The target is a UTRA domain-containing protein from Streptosporangiaceae: MESNRRGQAYLTNPEIDSPGELVEAGAVALPNRVATLLDAQPKSRAFLRRHIVIRDGEPTELVSLWLPLELSEGTDLTSGEPLPQGIREHLQARKSVRFDHIVEQITARMPTAGEAKQLGMPKNVPLLAVFGAVRNASGRPLVVVEALLPADRHELEDAYPVT

The starting binder is a nanobody of 122 residues: QVQLVESGGGSVQPGESLRLSCQASGRTDNVYYMAWYRQAPGKQRELVARIGSEGAELYGDSAWGRFTISRDNTRNTVYLQMTSLNVEDTAVYYCNGRYRKGDSPTEFEDYWGRGTQVTVSS

In silico complex, binder last:
Amino acid sequence: MESNRRGQAYLTNPEIDSPGELVEAGAVALPNRVATLLDAQPKSRAFLRRHIVIRDGEPTELVSLWLPLELSEGTDLTSGEPLPQGIREHLQARKSVRFDHIVEQITARMPTAGEAKQLGMPKNVPLLAVFGAVRNASGRPLVVVEALLPADRHELEDAYPVT
Amino acid sequence: QVQLVESGGGSVQPGESLRLSCQASGRTDNVYYMAWYRQAPGKQRELVARIGSEGAELYGDSAWGRFTISRDNTRNTVYLQMTSLNVEDTAVYYCNGRYRKGDSPTEFEDYWGRGTQVTVSS
């Protein structure tokens, strides 16, 4: 997904319809950047769901959903299986939360050895790291979507009016 | 190829603790996750706990709050620490590992151990 609404698609499309595989699910310590985006203490634990997206037999991106444990508890997110619905619909139905807007940050970095292996990419090609911090109407962060895009396979394009 | 060998099963009384080990050998560098499943007589095999390559821990309903999965990457060993055991925990416990097939980023294989018996009886 390379449109200017890419974070929204990762949240609204049913996981069972995603080409690829759910490769990680469970509680884990937050990376520092994600902790900052969630207004959480460094190294606090959160729930991770990670998909490798595969198109035409090739990996295209690694997509991670990070959420506070209190949002994952009592939901089907803890099953370890792909959801038959989108994450937004599921969380709004099961928890007293409403997704309002996404704050998107884009940066670049070199892949780890594990990321390069999972994405079938050279270690000397950078990743575009796209972070979507999903917020409620009061601005409180709810979840973070992290999309890792090999830079030699992706081009991000946004169109804005000039007025 | 990967081989998984469980150990640490045995007989214990209700309320006691037990630690299971699963040692992986062979080509172990392509792991996606390691897991413990169990199967009691007359029941379907069920997930007990799972740990991913990033250390993400997932627990089945029967294990929640009582069992802990952990990994020692230097020994290629995954552990299941079981506490507050009761008779309902009596089962054969199986180690499972999901690995990348060769160097393929898109193909996966599951491997299973032969299992270790845990018996909880008063």
């Amino acid at each position: 997904m390379e449109s200017n609404r890419r974070g929204q698609a990762y949240l609204t499309n049913p996981e069972i319809d995603s080409p690829g595989e759910l490769v990680e699910a469970g509680a884990v310590a937050l990376p520092n950047r994600v902790a900052t985006l969630l207004d959480a203490q460094p190294k606090s634990r959160a729930f991770l769901r990670r998909h490798i997206v595969i198109r035409d037999g090739e990996p295209t991106e690694l997509v991670s959903l990070w959420l506070p444990l209190e949002l994952s508890e009592g939901t089907d997110l803890t099953s370890g299986e792909p959801l038959p619905q989108g994450i937004r619909e599921h969380l709004q139905a099961r928890k007293s939360v409403r997704f309002d807007h996404i704050v998107e940050q884009i940066t670049a970095r070199m892949p780890t050895a594990g990321e390069a292996k999972q994405l079938g990419m050279p270690k000397n090609v950078p990743l575009l790291a796209v972070f979507g911090a999903v917020r409620n109407a009061s601005g409180r962060p709810l979840v973070v979507v992290e999309a890792l895009l090999p830079a030699d396979r992706h081009e991000l394009e946004d169109a804005y009016p000039v007025t | 190829q990967v081989q998984l060998v469980e150990s640490g099963g045995g007989s214990v009384q209700p309320g006691e603790s037990l630690r299971l080990s699963c040692q992986a050998s062979g080509r172990t560098d392509n792991v996606y996750y390691m897991a413990w499943y169990r199967q009691a007589p007359g029941k379907q095999r069920e997930l007990v706990a799972r740990i991913g390559s990033e250390g993400a821990e997932l627990y089945g309903d029967s294990a929640w709050g009582r069992f802990t999965i952990s990994r020692d990457n230097t020994r290629n060993t995954v552990y299941l620490q079981m506490t507050s055991l009761n008779v309902e925990d009596t089962a054969v416990y199986y180690c499972n590992g999901r690995y990348r097939k060769g160097d393929s980023p898109t193909e996966f294989e599951d491997y299973w151990g032969r299992g270790t018996q845990v018996t909880v009886s008063s």

The site centres on the target's strand residues between Glu21 and Val28, with neighbouring strands and the helical residues Lys117 and Gln118. The nanobody's CDR2 loop lies along target residues 24 to 27, CDR1 reaches Val23, Lys117 and Gln118, and CDR3 meets Glu21, Ile54, Pro59 and Lys117. Numbering is sequential along each chain and follows no antibody scheme. All structures and outcomes here are predictions, with no measurements behind them. Each step alters the working design, the best one so far.

We begin with G52T in CDR2, where the glycine only grazes target Glu24. The change is expected to hurt badly. No reliable binding pose emerges, perhaps because the loop needs glycine's small size or backbone freedom.

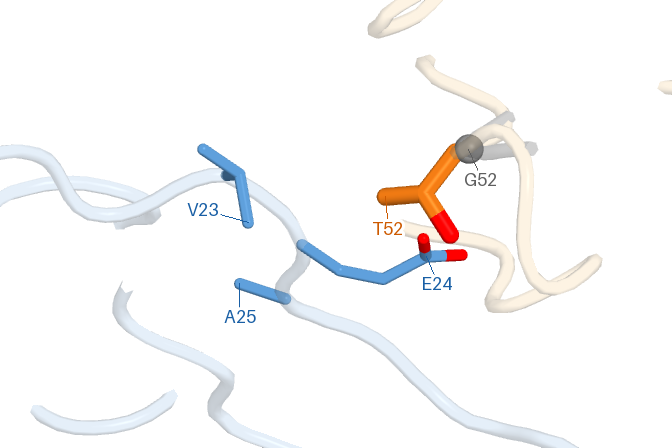
G52T overlaid on the earlier pose, with the old residue in gray, the new one in orange and target Val23, Glu24 and Ala25 in blue. Throughout, dashed lines are the polar contacts of just the one model drawn; the description keeps to bonds found in a majority of the models.

Next come T106V and F108N in CDR3, where Thr106 rests against target Ile54 and Phe108 against target Glu21. The pair is expected to help, and both join the working design. Val106 keeps the Ile54 contact, while Asn108 hydrogen-bonds to Glu21. Elsewhere, binder Tyr32 gains contacts and binder Gly55 loses a hydrogen bond. Matching nonpolar with nonpolar and polar with polar plausibly explains the gain, though neither change can be credited alone.

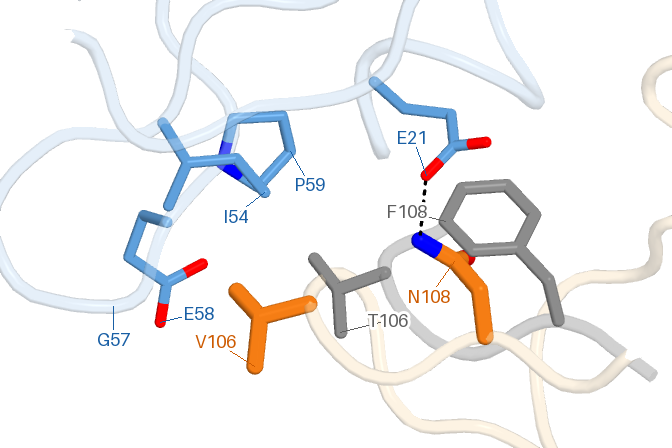
T106V and F108N near target Glu21, Ile54 and Pro59.

A56N alters a CDR2 alanine that nestles against target Glu24 and Gly26 and makes a backbone hydrogen bond to Glu24. This is expected to hurt severely. The variant cannot be placed with confidence, which suggests there is little room for a larger side chain.

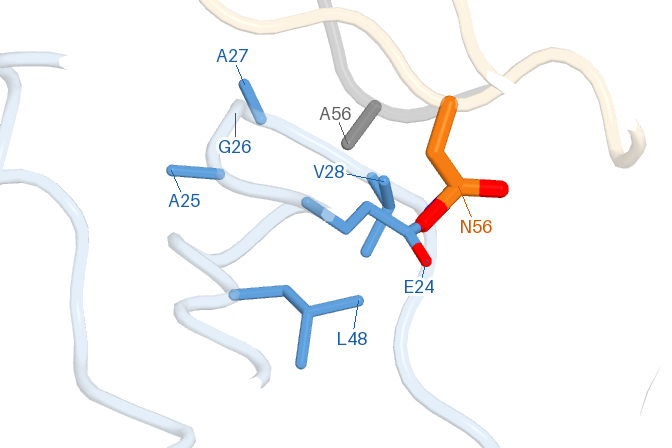
A56N beside target Glu24, Gly26 and Val28.

R50L replaces the binder's Arg50, which hydrogen-bonds to the backbone of target Leu22 and Gly80. Leucine is expected to hurt a great deal. The pose becomes uncertain, possibly because a hydrocarbon side chain cannot supply those bonds.

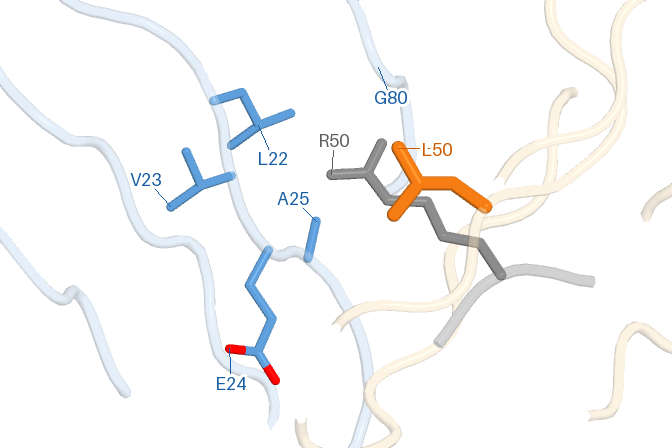
Binder R50L near target Leu22 and Gly80.

R50F puts an aromatic ring in place of the same backbone-binding arginine. It too is expected to hurt badly. Again there is no dependable pose, and the two results suggest that bulk cannot substitute for arginine's long reach and hydrogen-bond donors.

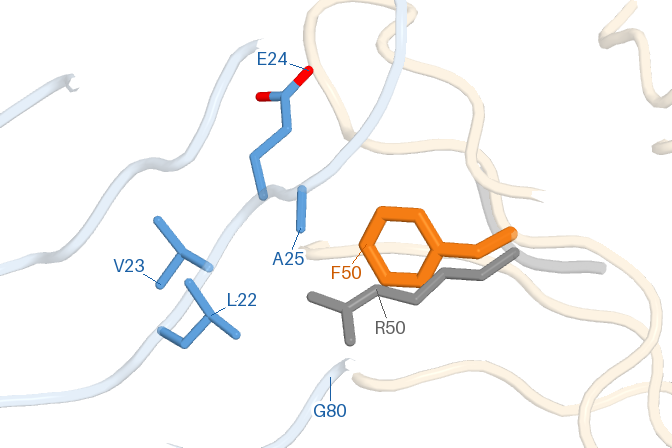
Binder R50F near target Leu22 and Gly80.

In CDR3, R100F removes an arginine that now hydrogen-bonds to the backbone of target Lys117. The change is expected to help and is carried forward. Phe100 lies against target Lys117 and Gln118, and binder Tyr32 and Ser53 also engage Gln118, although some contacts elsewhere are lost. The ring probably suits the hydrocarbon stems of these two target residues, while avoiding a positive charge beside the lysine.

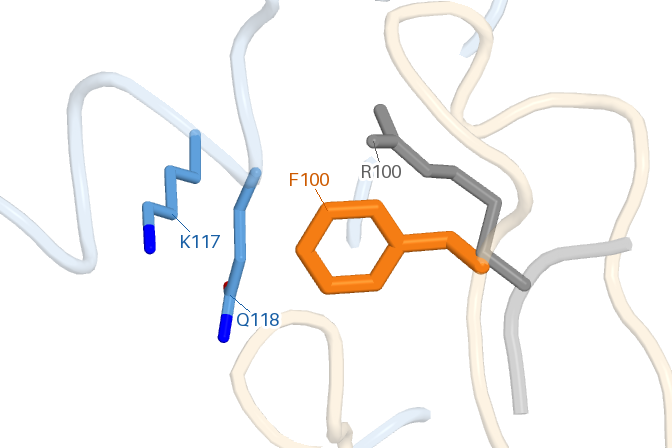
R100F with target Lys117 and Gln118.

F100E exchanges that ring, lying on Lys117 and Gln118, for an acid. Glutamate is expected to hurt greatly. It hardly reaches either target residue, and binder Tyr32 and Ser53 lose their hold on Gln118. No salt bridge to the lysine appears, so covering this patch seems to matter more than complementing its charge.

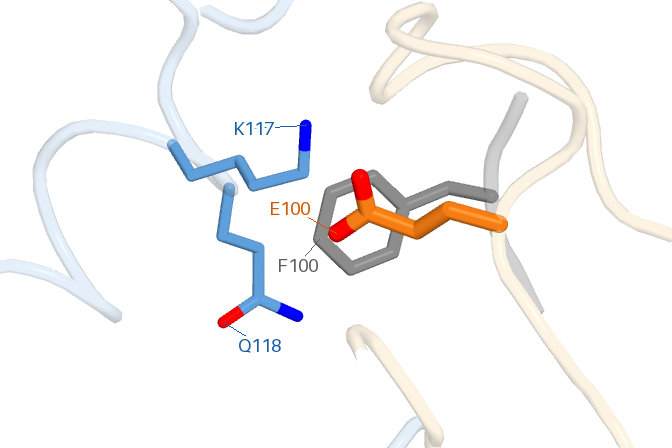
F100E with target Lys117 and Gln118.

A56K returns to the CDR2 alanine, now touching target Glu24, Gly26 and Val28. This step is expected to hurt severely. No convincing pose is found, despite the opposite charge on Glu24. As with asparagine, crowding is the likely cause.

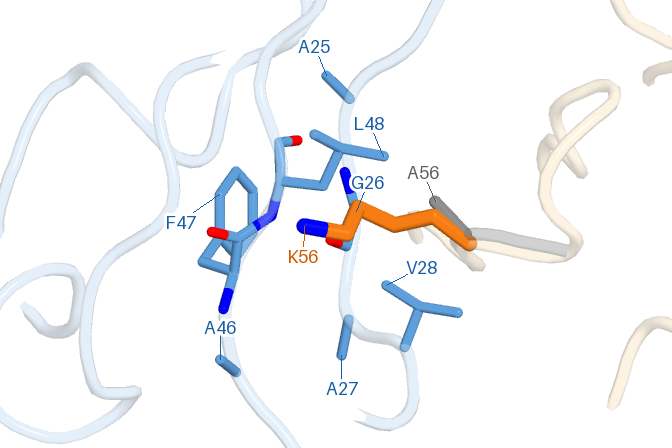
A56K overlaid on the earlier pose, near target Gly26, Val28 and Leu48.

V31L and F100Y are tried together. Binder Val31, in CDR1, just brushes target Gln118, while Phe100 covers Lys117 and Gln118. The combination is expected to hurt. Tyr100 keeps the ring's contacts and adds a hydrogen bond to Gln118, but Leu31 has no lasting contact, and binder Tyr32 and Ser53 disengage from Gln118. The new bond may come at the cost of existing ones, though the two changes cannot be separated.

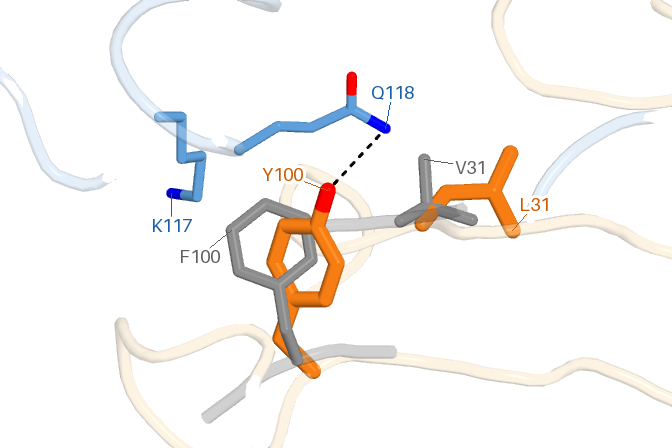
V31L and F100Y near target Lys117 and Gln118.

Y32T and F100V shrink two aromatic residues: Tyr32, against target Val23 and Gln118, and Phe100, against Lys117 and Gln118. Together they are expected to hurt. Thr32 retains only Val23, Val100 makes no consistent contact, and binder Ser53 loses hydrogen bonds. Lost reach at either or both positions is a reasonable explanation.

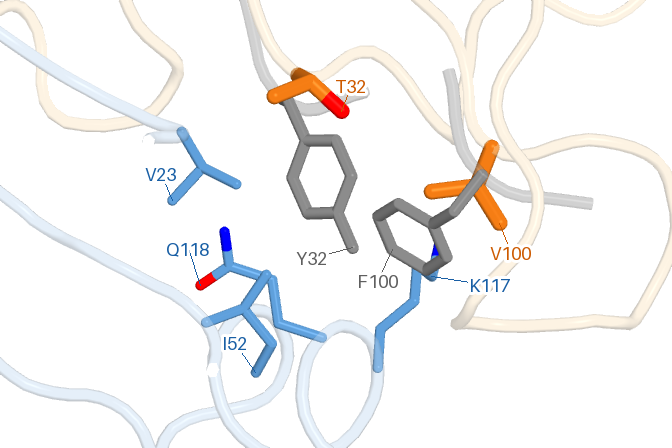
Y32T and F100V with target Val23, Ile52, Lys117 and Gln118.

E57G removes a CDR2 glutamate that forms a salt bridge with target Arg45 and pairs backbone to backbone with target Ala27. Glycine is expected to hurt badly here. The binder has no well-defined placement, perhaps because the change both deletes the charge pair and loosens the paired backbone.

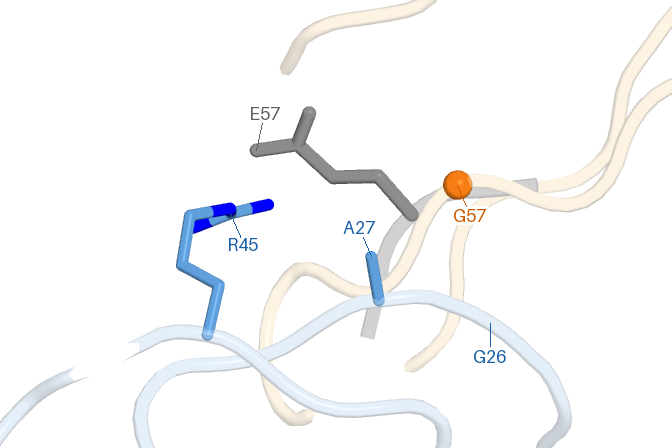
E57G beside target Gly26, Ala27 and Arg45.

The next step combines V31Y and L58A. Val31 skims target Gln118, and Leu58 sits against target Ala25, Phe47 and Thr78. The pair is expected to make little difference and is not kept. Tyr31 finds no stable contact, and Ala58 touches only Thr78. Other contacts shift in both directions, without clearly explaining why the lost packing is tolerated.

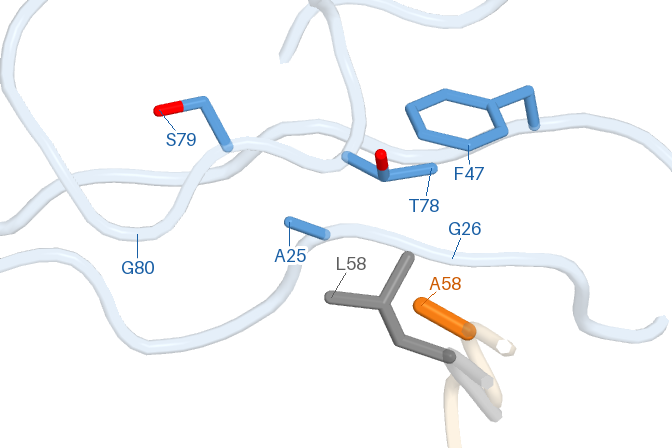
L58A near target Ala25, Phe47 and Thr78.

E54Q neutralizes binder Glu54, which touches target Glu24 and Arg50, with a backbone hydrogen bond to the first and a salt bridge to the second. Predicted binding stays about the same, so the working design keeps glutamate. Gln54 loses the salt bridge but preserves the other contacts and reaches target Leu48. The charge may be worth little because attraction to the arginine is offset by repulsion from Glu24.

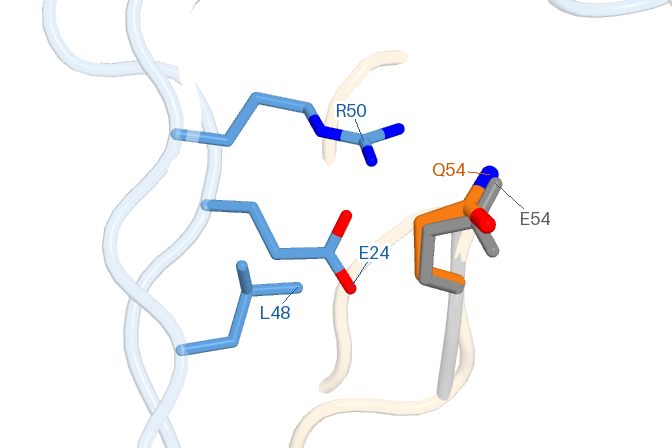
E54Q with target Glu24, Leu48 and Arg50.

E54W and E57W put tryptophans in place of the glutamates paired with target Arg50 and Arg45, respectively. The double change is expected to hurt severely. It yields no trustworthy pose. Added bulk or the lost Arg45 salt bridge could be responsible, and this step cannot tell them apart.

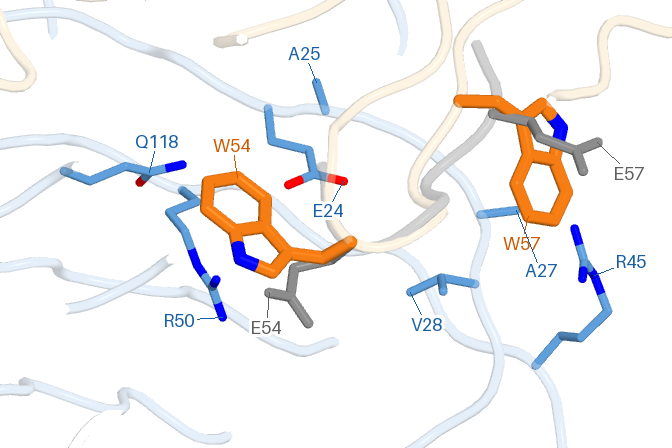
E54W and E57W overlaid on the earlier pose, near target Glu24, Ala27, Arg45 and Arg50.

F100L swaps the ring on target Lys117 and Gln118 for a branched nonpolar side chain. Leucine is expected to hurt. It makes no persistent contact, and binder Ser53 loses its hydrogen bond to Gln118. Hydrophobicity alone appears insufficient here, and the ring's broad face probably matters.

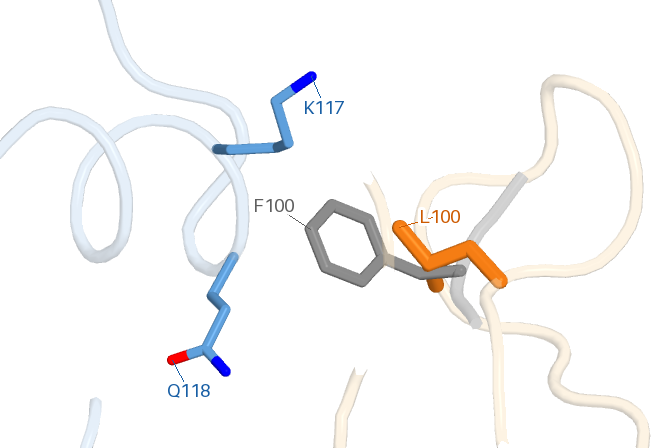
F100L with target Lys117 and Gln118.

E54S shortens the glutamate that lies against target Glu24 and Arg50. Serine is expected to help, and it enters the working design. Ser54 keeps the backbone hydrogen bond to Glu24 and adds hydrogen bonds to both target residues, although binder Ser53 loses its backbone bond to Glu24. A small hydroxyl can both donate and accept, so it may fit this acid and base better than the longer glutamate or glutamine.

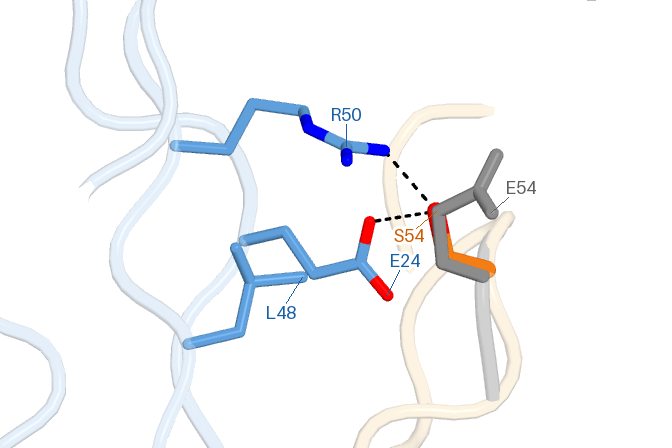
E54S with target Glu24, Leu48 and Arg50.

The best design overall carries E54S, R100F, T106V and F108N. Its interface is modelled with confidence, and it is predicted to bind far better than the starting nanobody.

Its sequence is: QVQLVESGGGSVQPGESLRLSCQASGRTDNVYYMAWYRQAPGKQRELVARIGSSGAELYGDSAWGRFTISRDNTRNTVYLQMTSLNVEDTAVYYCNGRYFKGDSPVENEDYWGRGTQVTVSS

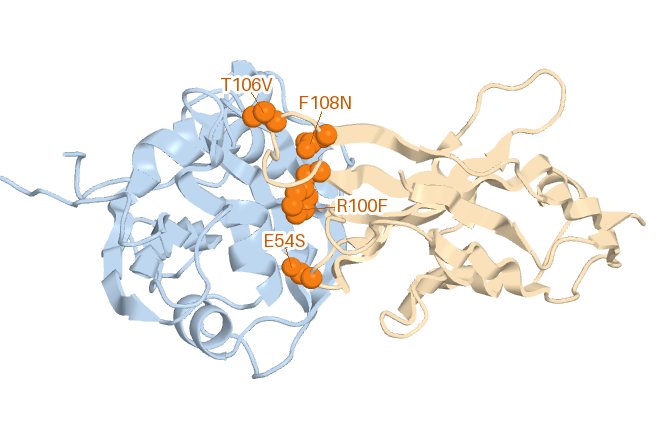
The whole final complex, with the target in pale blue, the binder in pale orange and the side chains that differ from the start as orange spheres.

For this target, the predictions favor a CDR2 that fits closely along the strand around target Glu24. That means small residues at binder Gly52 and Ala56, a short hydrogen-bonding side chain at Ser54, Glu57 to pair with target Arg45, and the binder's Arg50 in preference to a nonpolar residue. Binder positions 31 and 58 look more forgiving, though that rests on one combined step.

In CDR3, the predictions favor phenylalanine at 100 over target Lys117 and Gln118, along with the pairing of nonpolar Val106 at target Ile54 and polar Asn108 at target Glu21. Binder Tyr32 adds packing against target Val23 and Gln118, while binder Asp29 and Arg98, never varied, form modelled salt bridges with Lys117 and Glu21. The predictions argue against enlarging binder positions 52 and 56, stripping the charged side chains from 50 and 57, or putting an acid or a branched aliphatic residue at 100.